# Side-chain preferences of a minibinder against a DUF2553 family protein

The target is a DUF2553 family protein from Bacillaceae, and the sequence studied may be one domain of it. Its binding site consists mainly of β-strands, together with neighbouring loops and a short helical stretch.

Target sequence: MSMIHIMNVTDKVIAKVRDDYVELYLQKERIGTVKFLEEGKVYDMIEGYEYEDNQILKLIDCAQEPIQYVEDCDLGWC

Starting 76-residue binder: SSKSSLAALLGFLLDDDDDDISINAEALIEVLAQSPVKSPKELLEGLAEFIEENGSPEDVEIFREFFEKWLKKRNN

Here is the predicted structure of the unmutated complex.
């Protein structure tokens, strides 16, 4: 069993185009920023999110969370 | 692709305070992957081309109006 679950959330993310950068939101939460720098585009994601292979990924660490208060956490994940 | 629901791809348009363009990140990422975009303006220009190739004429008109407003706010 994996301790980290990876969820592709690309089709659920909304991008807001600002003057000099783009903000990325999942639901109503800002999860990252796309910056346009000399070396190219930079995807600056907050903790728990990654940008890879043209996909926005949510990383869920179930092994470290004190979430086992619910009996069935093991089957689906935390 | 099969469904040209670009309203879902485009998200939504302007905020009151800023000239924000809200779009589905999938469409934005596609444009970023296809060209050497160096600014949000160039991103929006590429998105217009993407919509023209993959979307409906209605989506093109909506985006053009939105982009014109975004540009006008920058020229203030």
């Amino acid at each position: 069993m994996s301790m980290i679950h990876i969820m592709n959330v690309t089709d659920k993310v909304i991008a807001k185009v600002r003057d000099d950068y783009v903000e990325l939101y999942l639901q109503k939460e800002r999860i990252g920023t796309v910056k346009f720098l000399e070396e190219g585009k930079v995807y600056d994601m907050i903790e728990g999110y990654e940008y890879e292979d043209n996909q926005i990924l949510k990383l869920i660490d179930c092994a470290q969370e004190p979430i086992q208060y619910v009996e069935d956490c093991d089957l689906g994940w935390c | 692709s099969s469904k040209s629901s670009l309203a879902a791809l485009l998200g939504f348009l302007l905020d009151d305070d800023d000239d924000d363009i809200s779009i589905n990140a999938e469409a934005l990422i596609e444009v970023l992957a296809q060209s050497p975009v160096k600014s949000p303006k160039e991103l929006l220009e590429g998105l217009a081309e993407f919509i023209e190739e993959n979307g409906s004429p209605e989506d093109v008109e909506i985006f053009r109006e939105f982009f014109e407003k975004w540009l006008k706010k920058r020229n203030n």

Every structure here is computed, and every verdict on binding is a prediction drawn from the modelled interface, not a measurement. Each step makes substitutions in the parent, the best binder so far, and is judged against it.

At the outset, a short binder strand pairs with the target's backbone at A15 and V17. The binder's second helix runs from target T10 towards Y51 and F36, while its third and fourth helices meet the target loop spanning R18 to Y21.

## The strand and the second helix

Step 1, N24P/E26R, is predicted to strengthen binding. At the start of the second helix, binder E26 rests against target T10; arginine keeps that contact and adds a salt bridge to target D11, plausibly a better neighbour for a positive charge than a negative one. In the strand, P24 gives up the asparagine's hydrogen bond to the backbone of target D11 and only grazes target V13. Either substitution may be responsible, and both pass into the new parent.

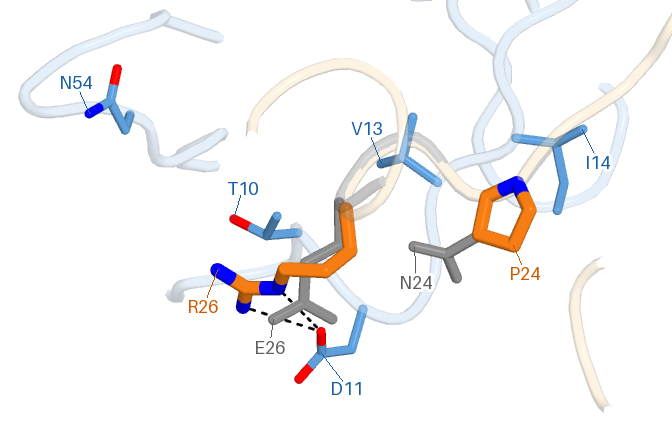
N24P and E26R near target T10, D11 and V13, with old side chains in gray, new ones in orange and target residues in blue. Here and below, any dashes link polar atoms that lie close in one sampled model; the text counts only contacts that most of the models share.

In step 2, D18E/L28M/R74N again strengthens predicted binding, and all three are carried forward. Binder L28, in the second helix, touches only target A15, whereas the longer, flexible methionine also reaches target L24 and V34. This wider hydrophobic contact is a likely contributor, though it is not tested alone. The gain comes despite two lost salt bridges: binder loop residue 18 releases target K16, and N74 in the fourth helix merely lies against target D19.

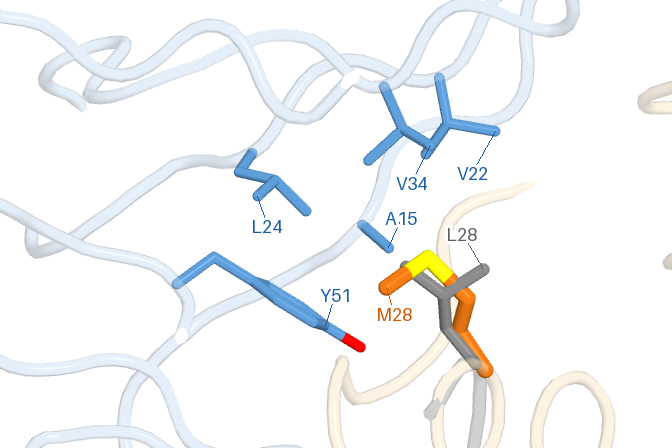
L28M beside target A15, L24 and V34.

F12Y/A25K, step 3, is predicted to weaken binding severely. No reliable pose emerges, so any explanation is tentative. In the parent, binder loop residue F12 leans on target I14, and A25 in the second helix both touches target V13 and shares a backbone hydrogen bond with it. A long, charged lysine may not fit so close a position, although the tyrosine's hydroxyl could also be responsible.

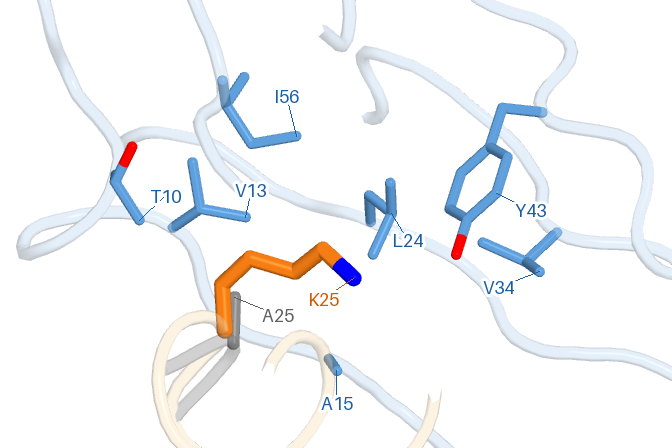
A25K among target V13, A15, L24 and I56.

Step 4 introduces I29Q/V37W, and predicted binding falls sharply. Binder I29, in the second helix, sits against target Y51 and N54. Glutamine hydrogen-bonds to Y51 and the N54 backbone, but such bonds may not repay the loss of a nonpolar side chain. In the following binder loop, V37 lies on target F36, while the much larger tryptophan only skims target F36 and K41.

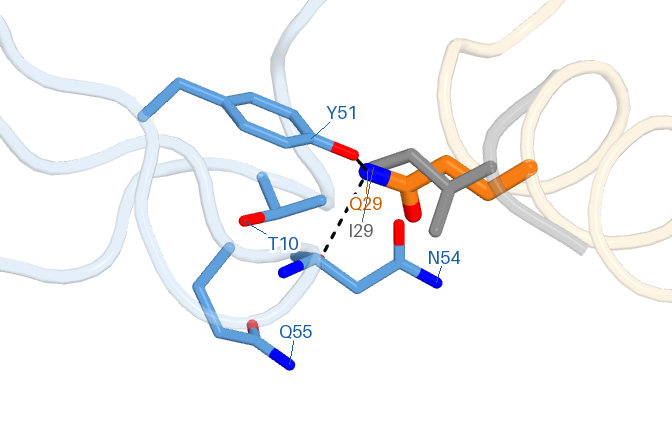
I29Q next to target Y51 and N54.

## The loops and helices flanking the strand

With D20V/S22T, step 5 is predicted to strengthen binding, and this design becomes the parent. Just before the strand, binder D20 touches target K16 and pairs with target R18. Valine gives up the salt bridge but lies against target K16, V17 and R18, probably exploiting the hydrocarbon stems of the two basic residues. Within the strand, threonine rests on target I14, which serine hardly reaches. Both new residues are β-branched and may also favor an extended backbone.

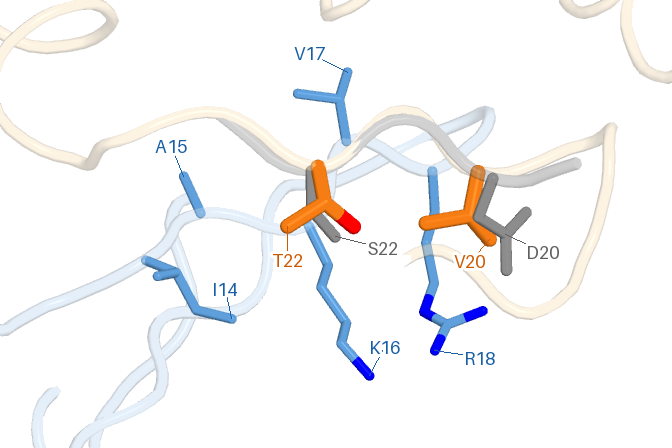
D20V and S22T along target I14 to R18.

A33Q/V37P weakens predicted binding in step 6. In the binder's second helix, Q33 makes a fuller contact with target N54 than alanine does. P37 exchanges the valine's contact with target F36 for a backbone hydrogen bond to target K41, and binder I29 loses target I56. The nonpolar contacts lost may outweigh the polar ones gained.

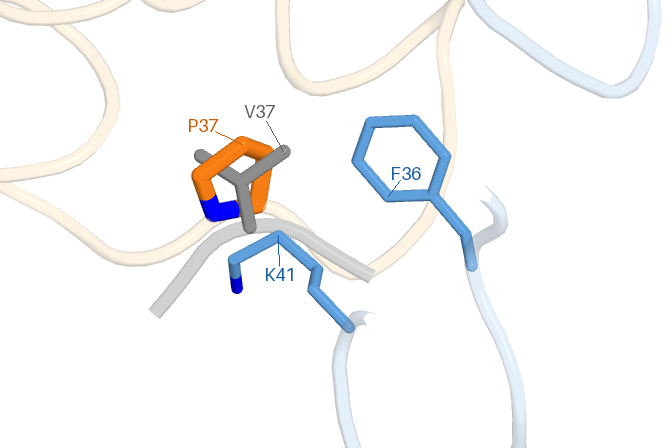
V37P near target F36 and K41.

Step 7, I21L/P24A/R26S, is predicted to weaken binding greatly. In the binder strand, L21 keeps the backbone bond to target V17 and adds side-chain contact, while A24, like proline, hardly touches the target. S26 loses the salt bridge to target D11 and most contact with T10. Binder I23, M28 and P40 also lose target V17, V34 and Y21, respectively, suggesting a broad loosening that cannot be assigned to one substitution.

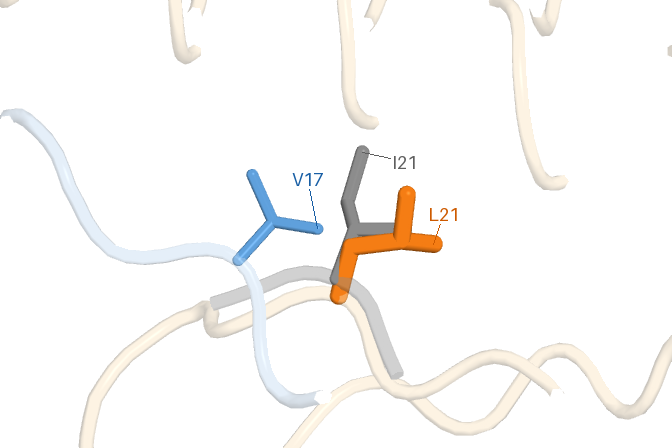
I21L beside target V17.

Predicted binding also weakens with I29A/L32I/P40Q in step 8. In the second helix, the small A29 retains target N54 but no longer reaches Y51 or I56, while I32 preserves the leucine's contact with target K41. In the third helix, Q40 keeps the proline's neighbours and adds hydrogen bonds to the backbone of target R18 and Y21. Binder L44 and W70, however, lose their hold on target V17. Again, new hydrogen bonds seem not to compensate for lost packing.

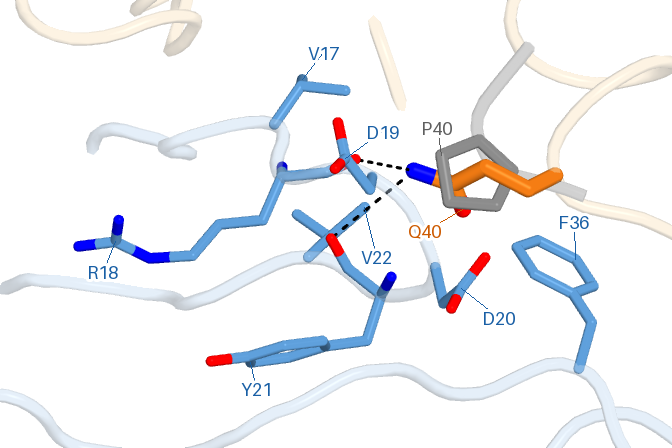
P40Q beside target V17 to V22 and F36.

## The chain ends and the loop after the second helix

In step 9, L10P/N76Q is predicted to weaken binding. Neither binder position contacts the target steadily, before or after, so direct contacts do not explain the result. Proline may disrupt the first helix and act indirectly; binder P40 does lose target Y21, and L44 and W70 lose target V17.

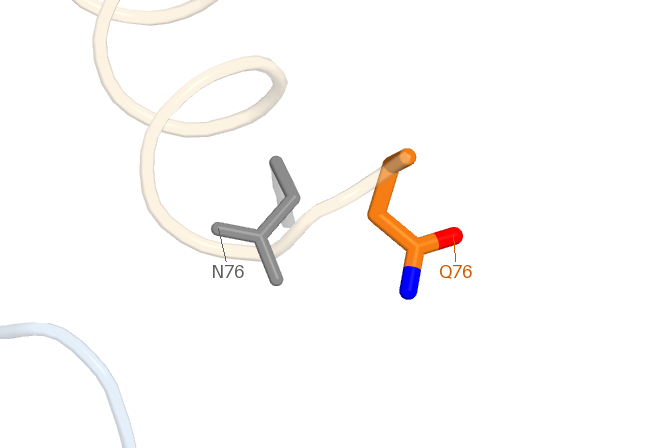
N76Q, with the old binder laid onto the new pose and no target residue close enough to be drawn.

Step 10 combines S2R/V37P and gives weaker predicted binding. Binder position 2, in the first helix, makes no lasting target contact as either residue. P37 repeats the pattern of step 6, bonding to target K41 while the valine's contact with target F36 and that of binder I29 with target I56 disappear. The recurrence points to the proline, though it is never tested alone.

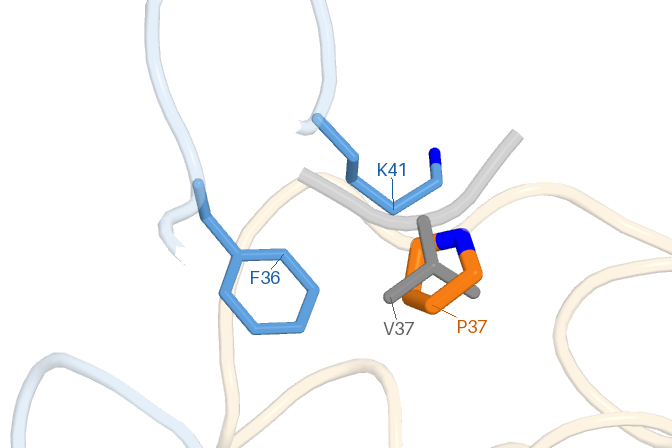
V37P alongside target F36 and K41.

## The strand and the fourth helix

I21V/L32M/N74R, step 11, is predicted to weaken binding. Binder V21 preserves the strand's backbone bond to target V17, M32 reaches target Y43 as well as K41, and R74 restores the salt bridge to target D19. Binder W70, in the fourth helix, shifts its packing from target D19 to V17. These mostly favorable-looking contacts do not account for the decline.

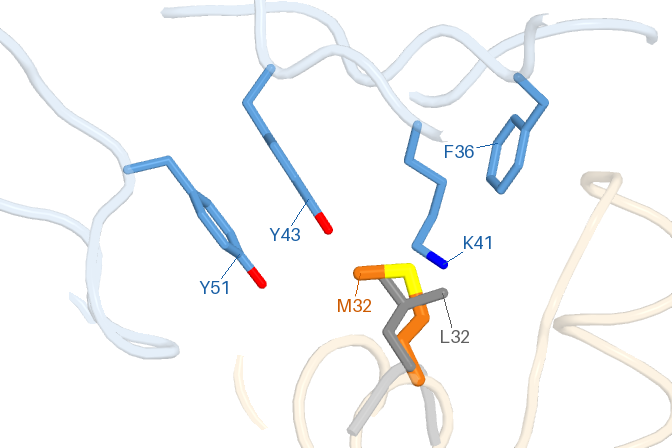
L32M among target F36, K41, Y43 and Y51.

A large loss of predicted binding follows T22E/V37P/N74R in step 12. Binder E22 keeps target I14 and forms a salt bridge with target K16, and R74 forms another with target D19. Yet P37 again lacks the contact with target F36, and binder W70 leaves target D19, as in step 11. The two ion pairs may count for little if they remain exposed to water.

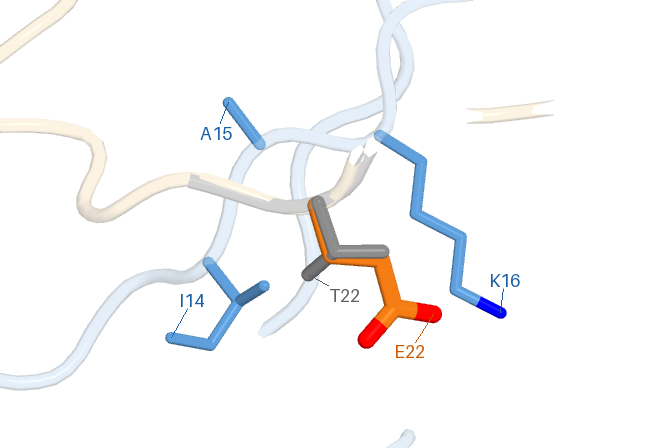
T22E near target I14, A15 and K16.

Step 13, R26V/P40F, lowers predicted binding. Binder V26 still touches target T10 but cannot pair with target D11. F40 adds target V17 to the proline's contacts, while binder L44 and W70 lose their contacts with that residue. Since the same losses accompany glutamine in step 8, a larger residue at position 40 may displace its neighbours.

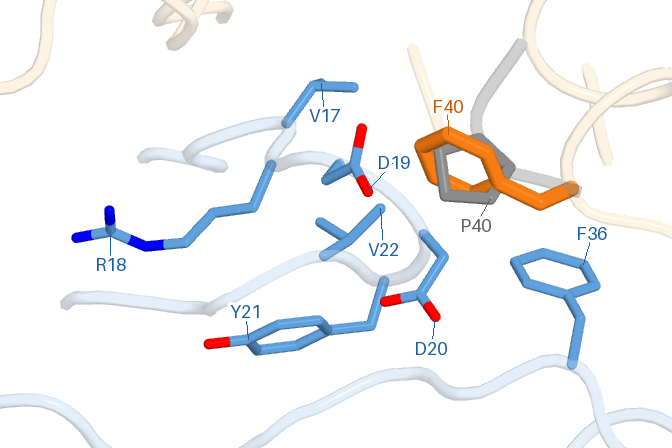
P40F beside target V17 to V22 and F36.

T22M/W70Y is predicted to weaken binding markedly in step 14. Binder M22 touches target K16 as well as I14, but lacks threonine's β-branch. Binder W70 hydrogen-bonds to the backbone of target V17 and lies against target R18 and D19; tyrosine offers only a hydrogen bond to the R18 backbone. The broader indole probably covers this loop better, although the methionine may share responsibility.

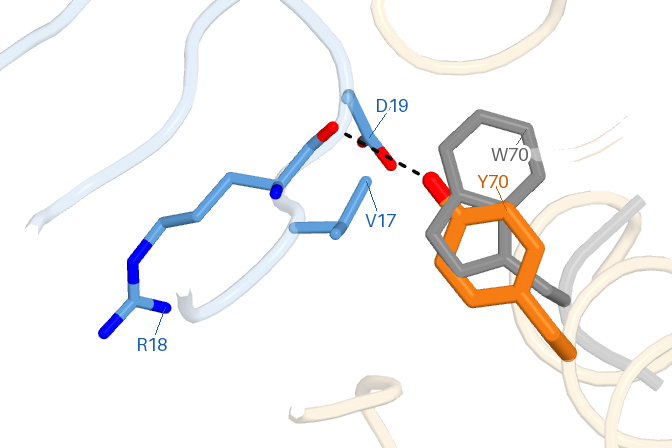
W70Y next to target V17, R18 and D19.

## Both ends of the strand and the second helix

For V20D/T22E/R26A, step 15, the prediction is weaker binding. Binder D20 and E22 form salt bridges with target R18 and K16, respectively, but the valine's packing on target V17 and R18 disappears, and A26 scarcely reaches target T10 or D11. Together with step 5, this suggests that the strand region gains more from β-branched residues than from matching the target's positive charges.

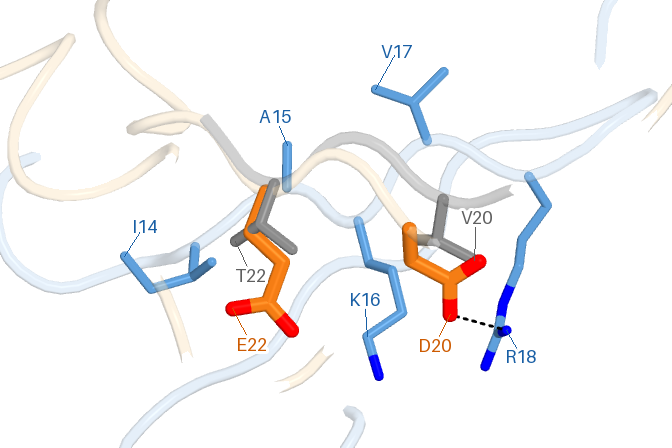
V20D and T22E along target I14 to R18.

Step 16, D19A/R26Y, leaves predicted binding essentially unchanged, and the parent is retained. Binder loop position 19 only brushes the target as either residue. Y26 loses the salt bridge to target D11 and hardly meets T10. That bridge therefore appears dispensable, unless D19A offsets its loss, and is unlikely to explain steps 7, 13 and 15 by itself.

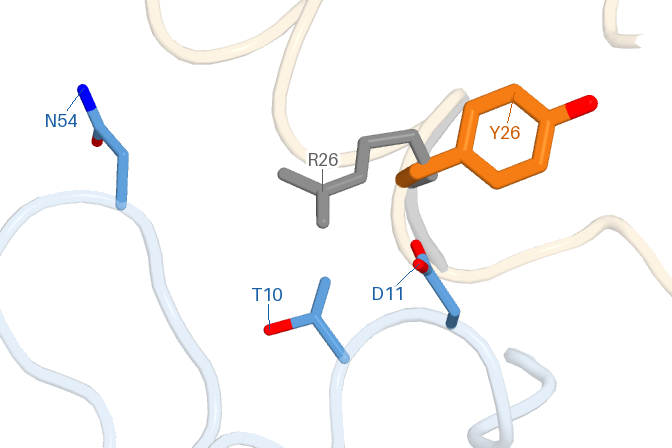
R26Y near target T10, D11 and N54.

In step 17, I21L/I29H/S39V is predicted to weaken binding drastically, and the model settles on no dependable pose. In the parent, binder I21 pairs with target V17, I29 contacts target Y51, N54 and I56, and loop residue S39 grazes target F36. A polar histidine may suit position 29 poorly, but I21L also appears in the steep decline of step 7, so the cause is uncertain.

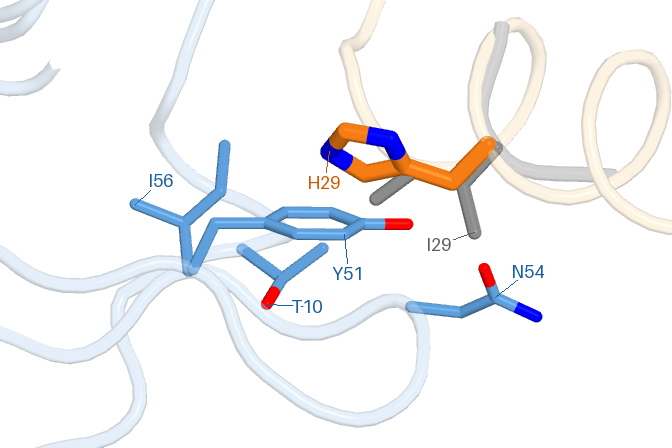
I29H among target Y51, N54 and I56.

## What the target asks of a binder

The best design is that of step 5, which carries D18E/D20V/S22T/N24P/E26R/L28M/R74N. Its interface is modelled with confidence, and it is predicted to bind far more strongly than the starting design.

Final sequence: SSKSSLAALLGFLLDDDEDVITIPARAMIEVLAQSPVKSPKELLEGLAEFIEENGSPEDVEIFREFFEKWLKKNNN

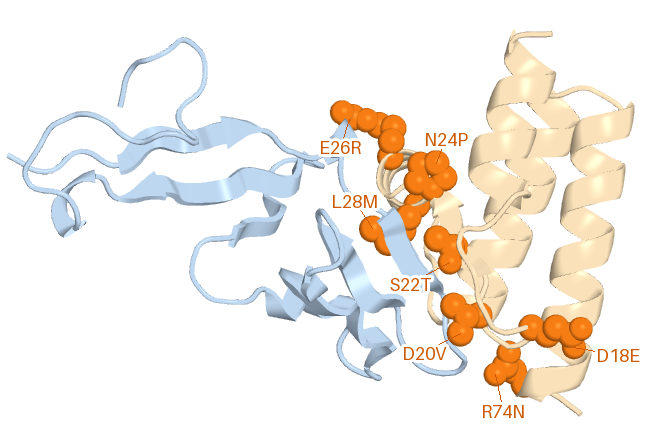
The final complex, with the target in pale blue, the binder in pale orange and side chains that differ from the start as orange spheres.

Because the substitutions come in groups, preferences at single positions remain inferences. The predictions favor backbone pairing of binder I21, I23 and A25 with target V17, A15 and V13, supported by β-branched V20 and T22 and a small side chain at 25. They favor nonpolar side chains along and just after the second helix: M28 against target L24 and V34, I29 against target Y51, N54 and I56, L32 against target K41, and V37 against target F36. Around target V17 to Y21, they favor a compact binder P40, with L44 and the broad ring of W70 close by. Arginine suits binder position 26, near target D11, but does not appear essential.

The predictions argue against polar or very small residues at binder position 29, proline or tryptophan at 37, larger residues at 40, and proline within the first helix. Above all, they discourage giving up close nonpolar packing for additional salt bridges or hydrogen bonds.